# A nanobody against an Anaerococcus SH3 domain protein

The target was an SH3 domain protein from Anaerococcus, possibly just one domain of it.

Target sequence: MDIKIRQRTYRDEDNSFSPQLSYLIIEDTKMYSDKDKKSAVDNLDKGSIVKMIDPSDKDFALVDYNGNIGFVEKDVLKDF

Starting nanobody: EVQLVESGGGLVQAGGSLRLSCVASGIPASILNVAWYRQPPGNERDWVATIGRKSDVYADSVKGRFTVSRDNAKNTLYLQMNSLEPEDTATYYCWDIDRDIWGQGTLVTVSS

The predicted pose of the binder on its target:
């Protein structure tokens, strides 16, 4: 088995997030259909757990919340 | 047991098209959340597109060229790749997001 345990880090320049890691939403926030705050399509409550899909953008991460897939601001994500 | 198996990779010239399949077993494709990733030779695995129960999302680099879909009768998810470029050369993987299950990958080579 070649699976390595990846260190949980968030770093803007490195995009070192693992797409398998779950993250905590630390304050009520919006979910967006694009990397643009004008594209709000849903809400996420503080305490929600999301799966990381794509951390590559500087300001937004693509996440999955129970099949609801969208962008959230990285400022509200925390590993746990 | 849930399993995903990719197929449909191969050699194609730039400008061509391929359709990749991700065949699911042990779970209906209708309820899957699947992300497609690709790993170019010698590089990191990059997200390509996601087909969720409620929404589909694409990476900027593939938007307008790639389309995700599902065929519930065949229990299969598809990645339709059009207008292929040499930069699309990679091993493509499907990932069951909720269950953290990956397929084995299928190689796509785009020649100029």

The site spanned several strands and loops, where the target's hydrophobic I53, L62, I69 and F71 lay among polar residues such as Q20, K51 and D64. Numbering is sequential along each chain, not antibody-style. Every structure and binding outcome here was predicted, not measured.

## The CDR2 and CDR3 contacts

The first trial, T50->I/V57->T in CDR2, gave a variant predicted to bind far worse than the start. T50 had packed against target I69, and V57 against target L62, I69 and F71. No reliable pose remained. A hydroxyl at 57 may have suited that greasy patch poorly, though I50 could also have been responsible.

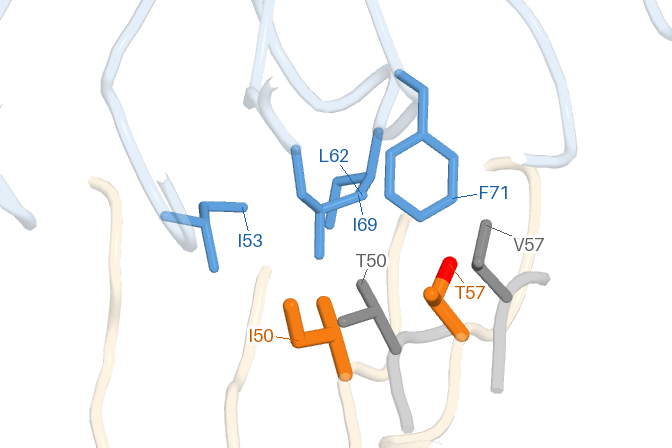
Binder mutations T50->I/V57->T near target I53, L62, I69 and F71, with old side chains gray, new ones orange and target residues blue. Here and below, any dashes link polar atoms that lie close in one sampled model; a bond that most other predictions lack is treated as absent in the text.

Compared with the start, R53->P/D98->Y showed a large loss of predicted affinity. In CDR2, R53 had hydrogen-bonded to the backbone of target N66, while CDR3's D98 sat near the like-charged target D64. The variant found no convincing placement, so losing arginine's bond perhaps outweighed any relief from repulsion.

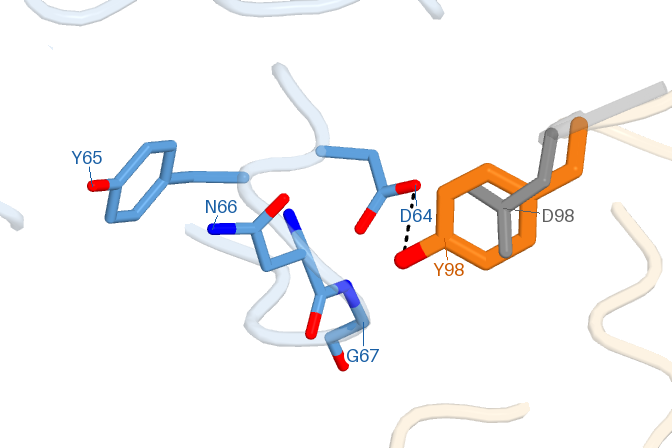
Binder D98->Y beside target D64, Y65, N66 and G67.

With T50->P/D100->E, modelled binding deteriorated sharply. T50 had rested on target I69 and CDR3's D100 on target Q20, but the new pose was uncertain. Proline, lacking a backbone NH, may have disturbed the strand carrying it.

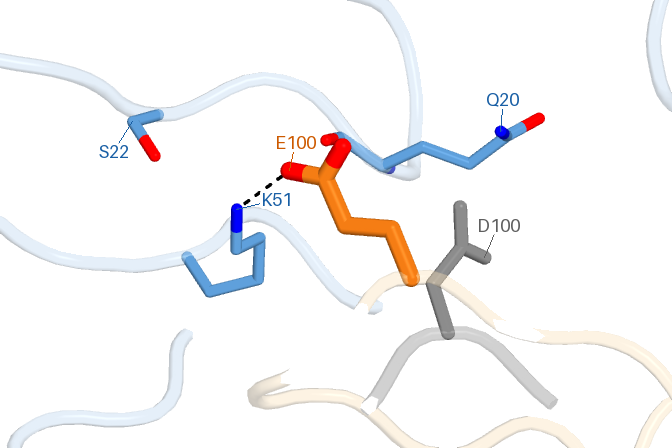
Binder D100->E near target Q20, S22 and K51.

In CDR3, W95->H/I97->K greatly lowered predicted binding. W95 had covered target P19 and Q20, and I97 had packed against target K51, I53 and D64. The complex was no longer well defined, plausibly because a smaller ring and a charged side chain could not replace that hydrophobic surface.

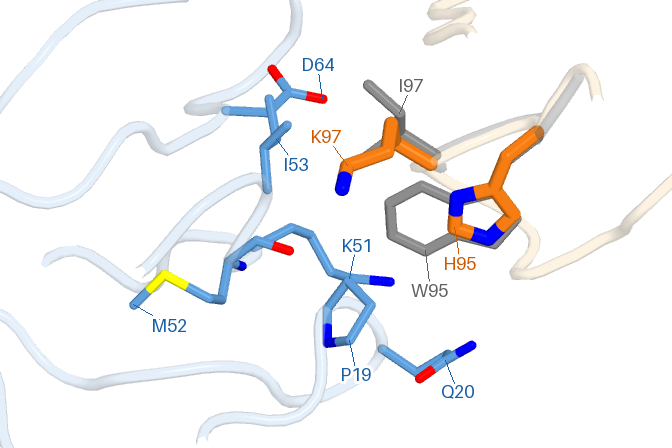
Binder W95->H/I97->K laid onto the earlier pose, with target P19, Q20, K51, I53 and D64.

Back in CDR2, G52->I/V57->K was predicted to disfavor binding strongly, and no trustworthy pose emerged. G52 had only grazed target G67 and I69, perhaps with little room for a side chain. Lysine at 57 would have brought charge to the hydrophobic patch.

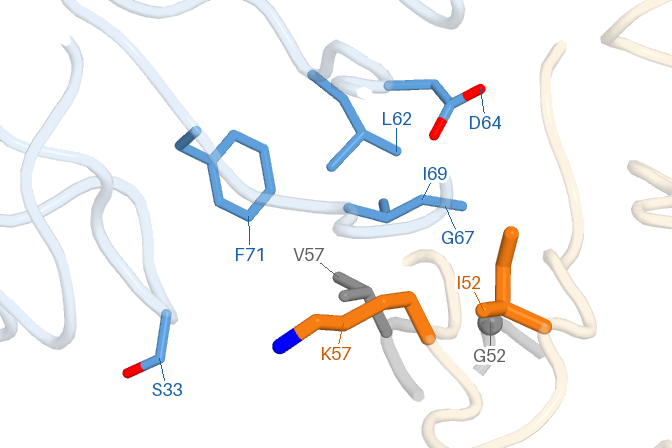
Binder G52->I/V57->K near target L62, G67, I69 and F71.

## The hydrophobic patch and its polar rim

For N33->S/V57->I, predicted affinity went up, making this the best design so far. In CDR1, N33 had brushed target D64, N66 and G67, whereas serine brushed G67 and I69. I57 kept valine's partners, target L62, I69 and F71, and its extra carbon may have filled the patch better. Binder W95 also traded target P19 for K51.

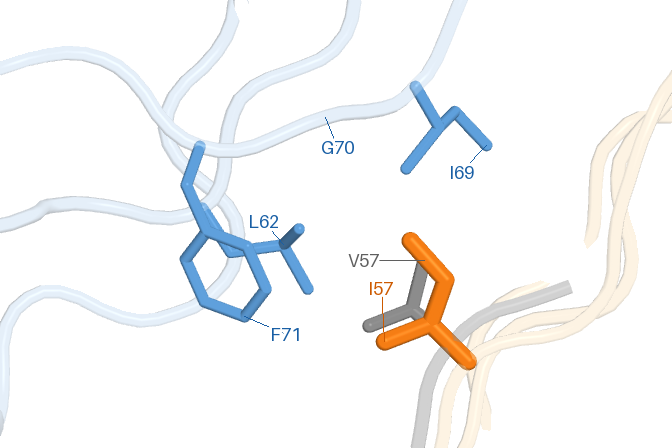
Binder V57->I against target L62, I69, G70 and F71.

Built on that design, the I97->S/D98->E variant was predicted to bind much worse and lacked a credible pose. I97 had packed on target K51, I53 and D64, with a backbone hydrogen bond to K51. Serine probably offered too little surface, while glutamate retained a negative charge at a position near target D64.

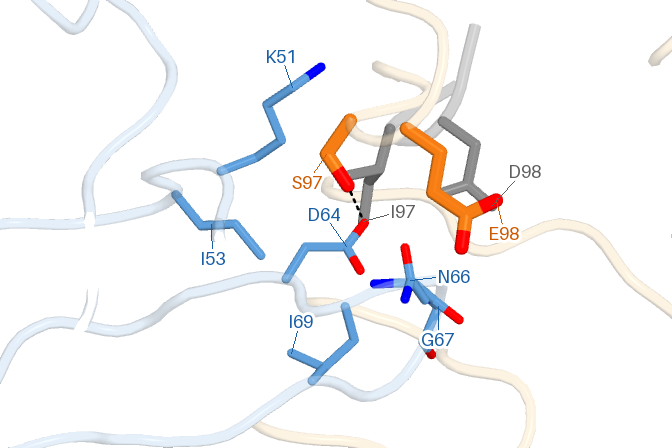
Binder I97->S/D98->E near target K51, I53 and D64.

Relative to the best design so far, G52->F/K54->R suffered a steep drop in computed affinity. G52 had lightly touched target I69, and K54 target D42 and N68. Docking became uncertain. Since arginine preserved the charge, crowding by phenylalanine seemed the likelier cause.

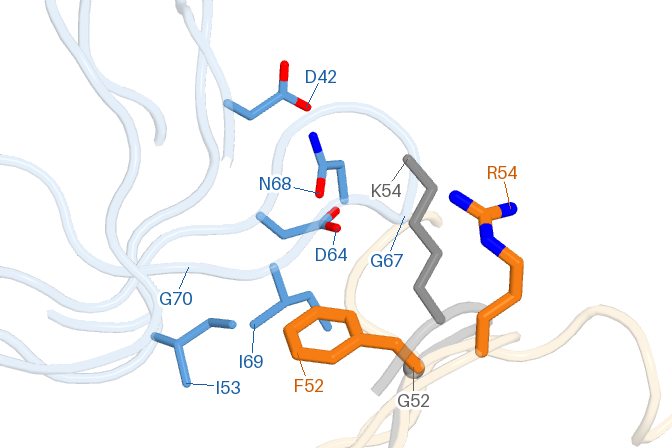
Binder G52->F/K54->R laid onto the earlier pose, with target D42, G67, N68 and I69.

With D56->T/D100->S, modelled binding improved, and both mutations were carried forward. Position 56 in CDR2 had no consistent target contact before or after. D100 had merely skimmed target K51, whereas serine hydrogen-bonded to it. The short hydroxyl may have fitted this edge better than an acid.

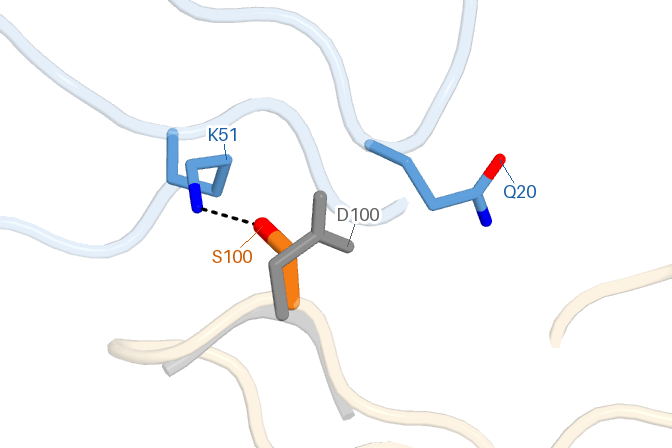
Binder D100->S beside target Q20 and K51.

## The faces toward K51 and I53

Next, W95->H/I97->E lowered predicted binding heavily. W95 had been packing on target Q20 and K51, and I97 on K51 and D64. No dependable pose survived. With both lysine and glutamate having fared badly at 97, the position seemed to need hydrophobic bulk, although H95 accompanied both.

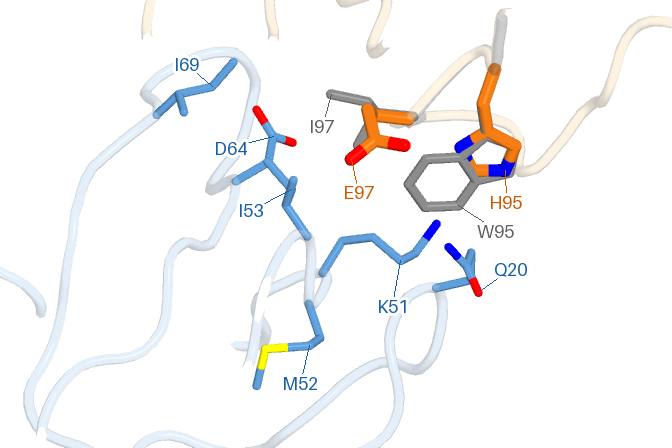
Binder W95->H/I97->E laid onto the earlier pose, with target Q20, K51, I53 and D64.

Applied to the best design so far, R53->G/D98->Y was strongly unfavorable for predicted binding. R53's packing on target G67 dwindled to a faint touch with glycine. Y98 removed the like-charge pairing with target D64 but only grazed K51, and binder W102 picked up target I3. As with proline earlier, losing the arginine may have cost more than tyrosine offered.

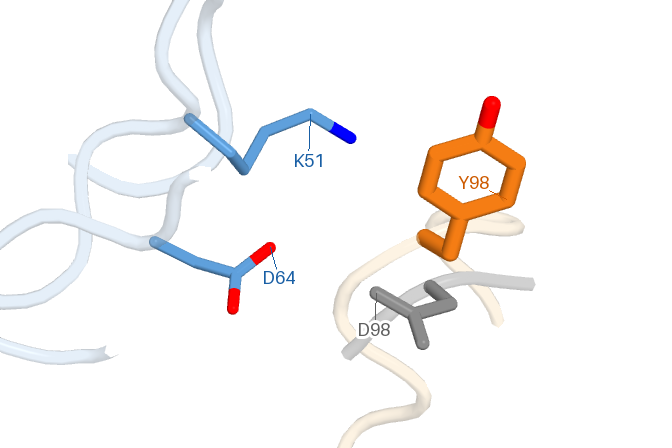
Binder D98->Y near target K51 and D64.

For A35->Q/T50->K, predicted affinity fell a long way, leaving no clear pose. CDR1's A35 had just reached target I53, and T50 had packed on target I69. Long polar side chains were probably hard to accommodate against these isoleucines.

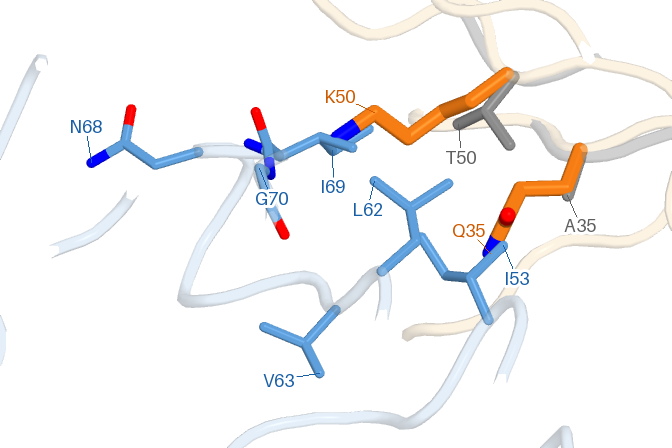
Binder A35->Q/T50->K laid onto the earlier pose, with target I53, L62 and I69.

## CDR1 and the surface around D64 and I69

The L32->I/V34->A variant was predicted to bind better and became the best design so far. Neither CDR1 residue had made steady target contact, and afterward only I32 brushed target G67, so the effect was probably indirect. Binder S33 gained a hydrogen bond to target D64, and framework G42 and E44 reached target R6. Binder D98 no longer sat close to D64, while S100 lost its bond to target K51.

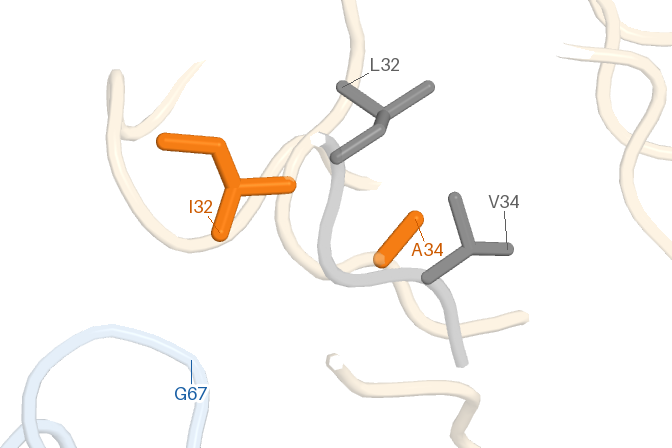
Binder L32->I/V34->A, with target G67.

Against that design, S33->N/S55->G showed a large loss of computed affinity. Asparagine gave up serine's bond to target D64 and only skimmed G67, while glycine in CDR2 lost S55's slight contact with target I69. Binder D98 approached D64 again, and the contacts with target R6 disappeared, as did a bond from binder Y37 to target Q20. S100's bond to target K51 returned, evidently without compensating.

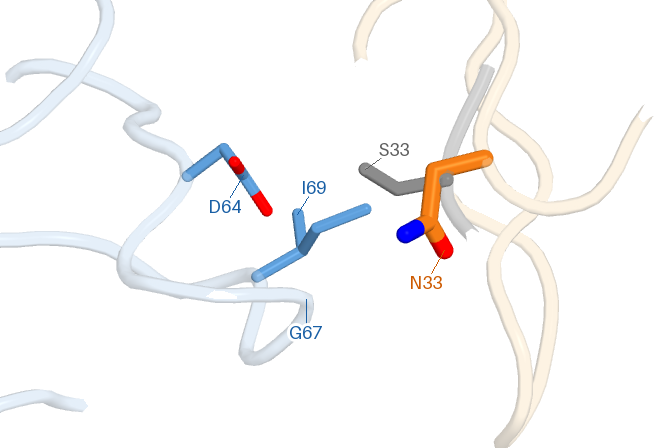
Binder S33->N near target D64, G67 and I69.

With S30->N/S55->A, modelled binding improved, and the pair was kept. Position 30 in CDR1 stayed without steady target contact. Alanine packed against target I69, which S55 had only grazed, suggesting that a small nonpolar group suited the spot. Binder G42's backbone bond to target R6 was lost.

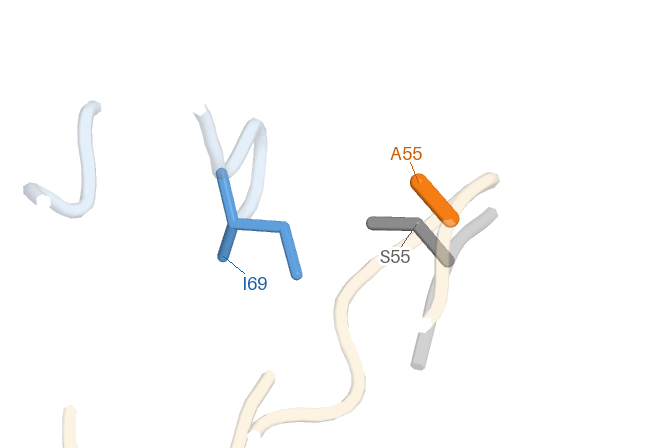
Binder S55->A against target I69.

In CDR1, S33->R/A35->M lowered predicted binding drastically. S33 had been bonded to target D64, and A35 had lightly touched target I53. Arginine could in principle pair with aspartate, but no stable placement was found, perhaps because both replacements were too large.

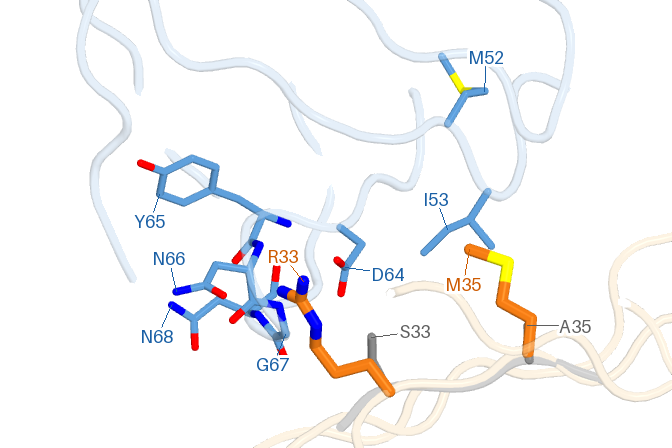
Binder S33->R/A35->M laid onto the earlier pose, with target I53, D64, N66 and G67.

## What this target wants

The overall best design carried S30->N/L32->I/N33->S/V34->A/S55->A/D56->T/V57->I/D100->S. It had a confidently modelled interface and was predicted to bind far better than the start.

Final nanobody: EVQLVESGGGLVQAGGSLRLSCVASGIPANIISAAWYRQPPGNERDWVATIGRKATIYADSVKGRFTVSRDNAKNTLYLQMNSLEPEDTATYYCWDIDRSIWGQGTLVTVSS

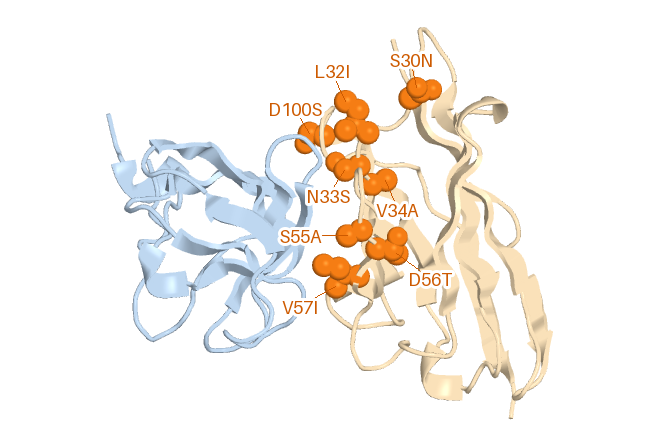
The final complex, with the target pale blue, the binder pale orange and side chains changed from the start as orange spheres.

Mutations always came in pairs, so individual preferences remain inferences. The predictions favored a compact, largely hydrophobic face: binder T50, A55 and I57 on target I69, with I57 also reaching F71, and framework Y37 and W47 on target I53. In CDR3, they favored keeping aromatic W95 against target Q20 and K51, and aliphatic I97 against K51, I53 and D64.

Around that core, the favored polar contacts were a small hydroxyl at binder 33 for target D64, arginine at 53 for target N66 and G67, and a salt bridge from framework D60 to target K35. The predictions argued against bulk at binder 33, 35 and 52, polar or charged side chains at 57 and 97, glycine at 55, and the replacements tried for T50, R53 and W95.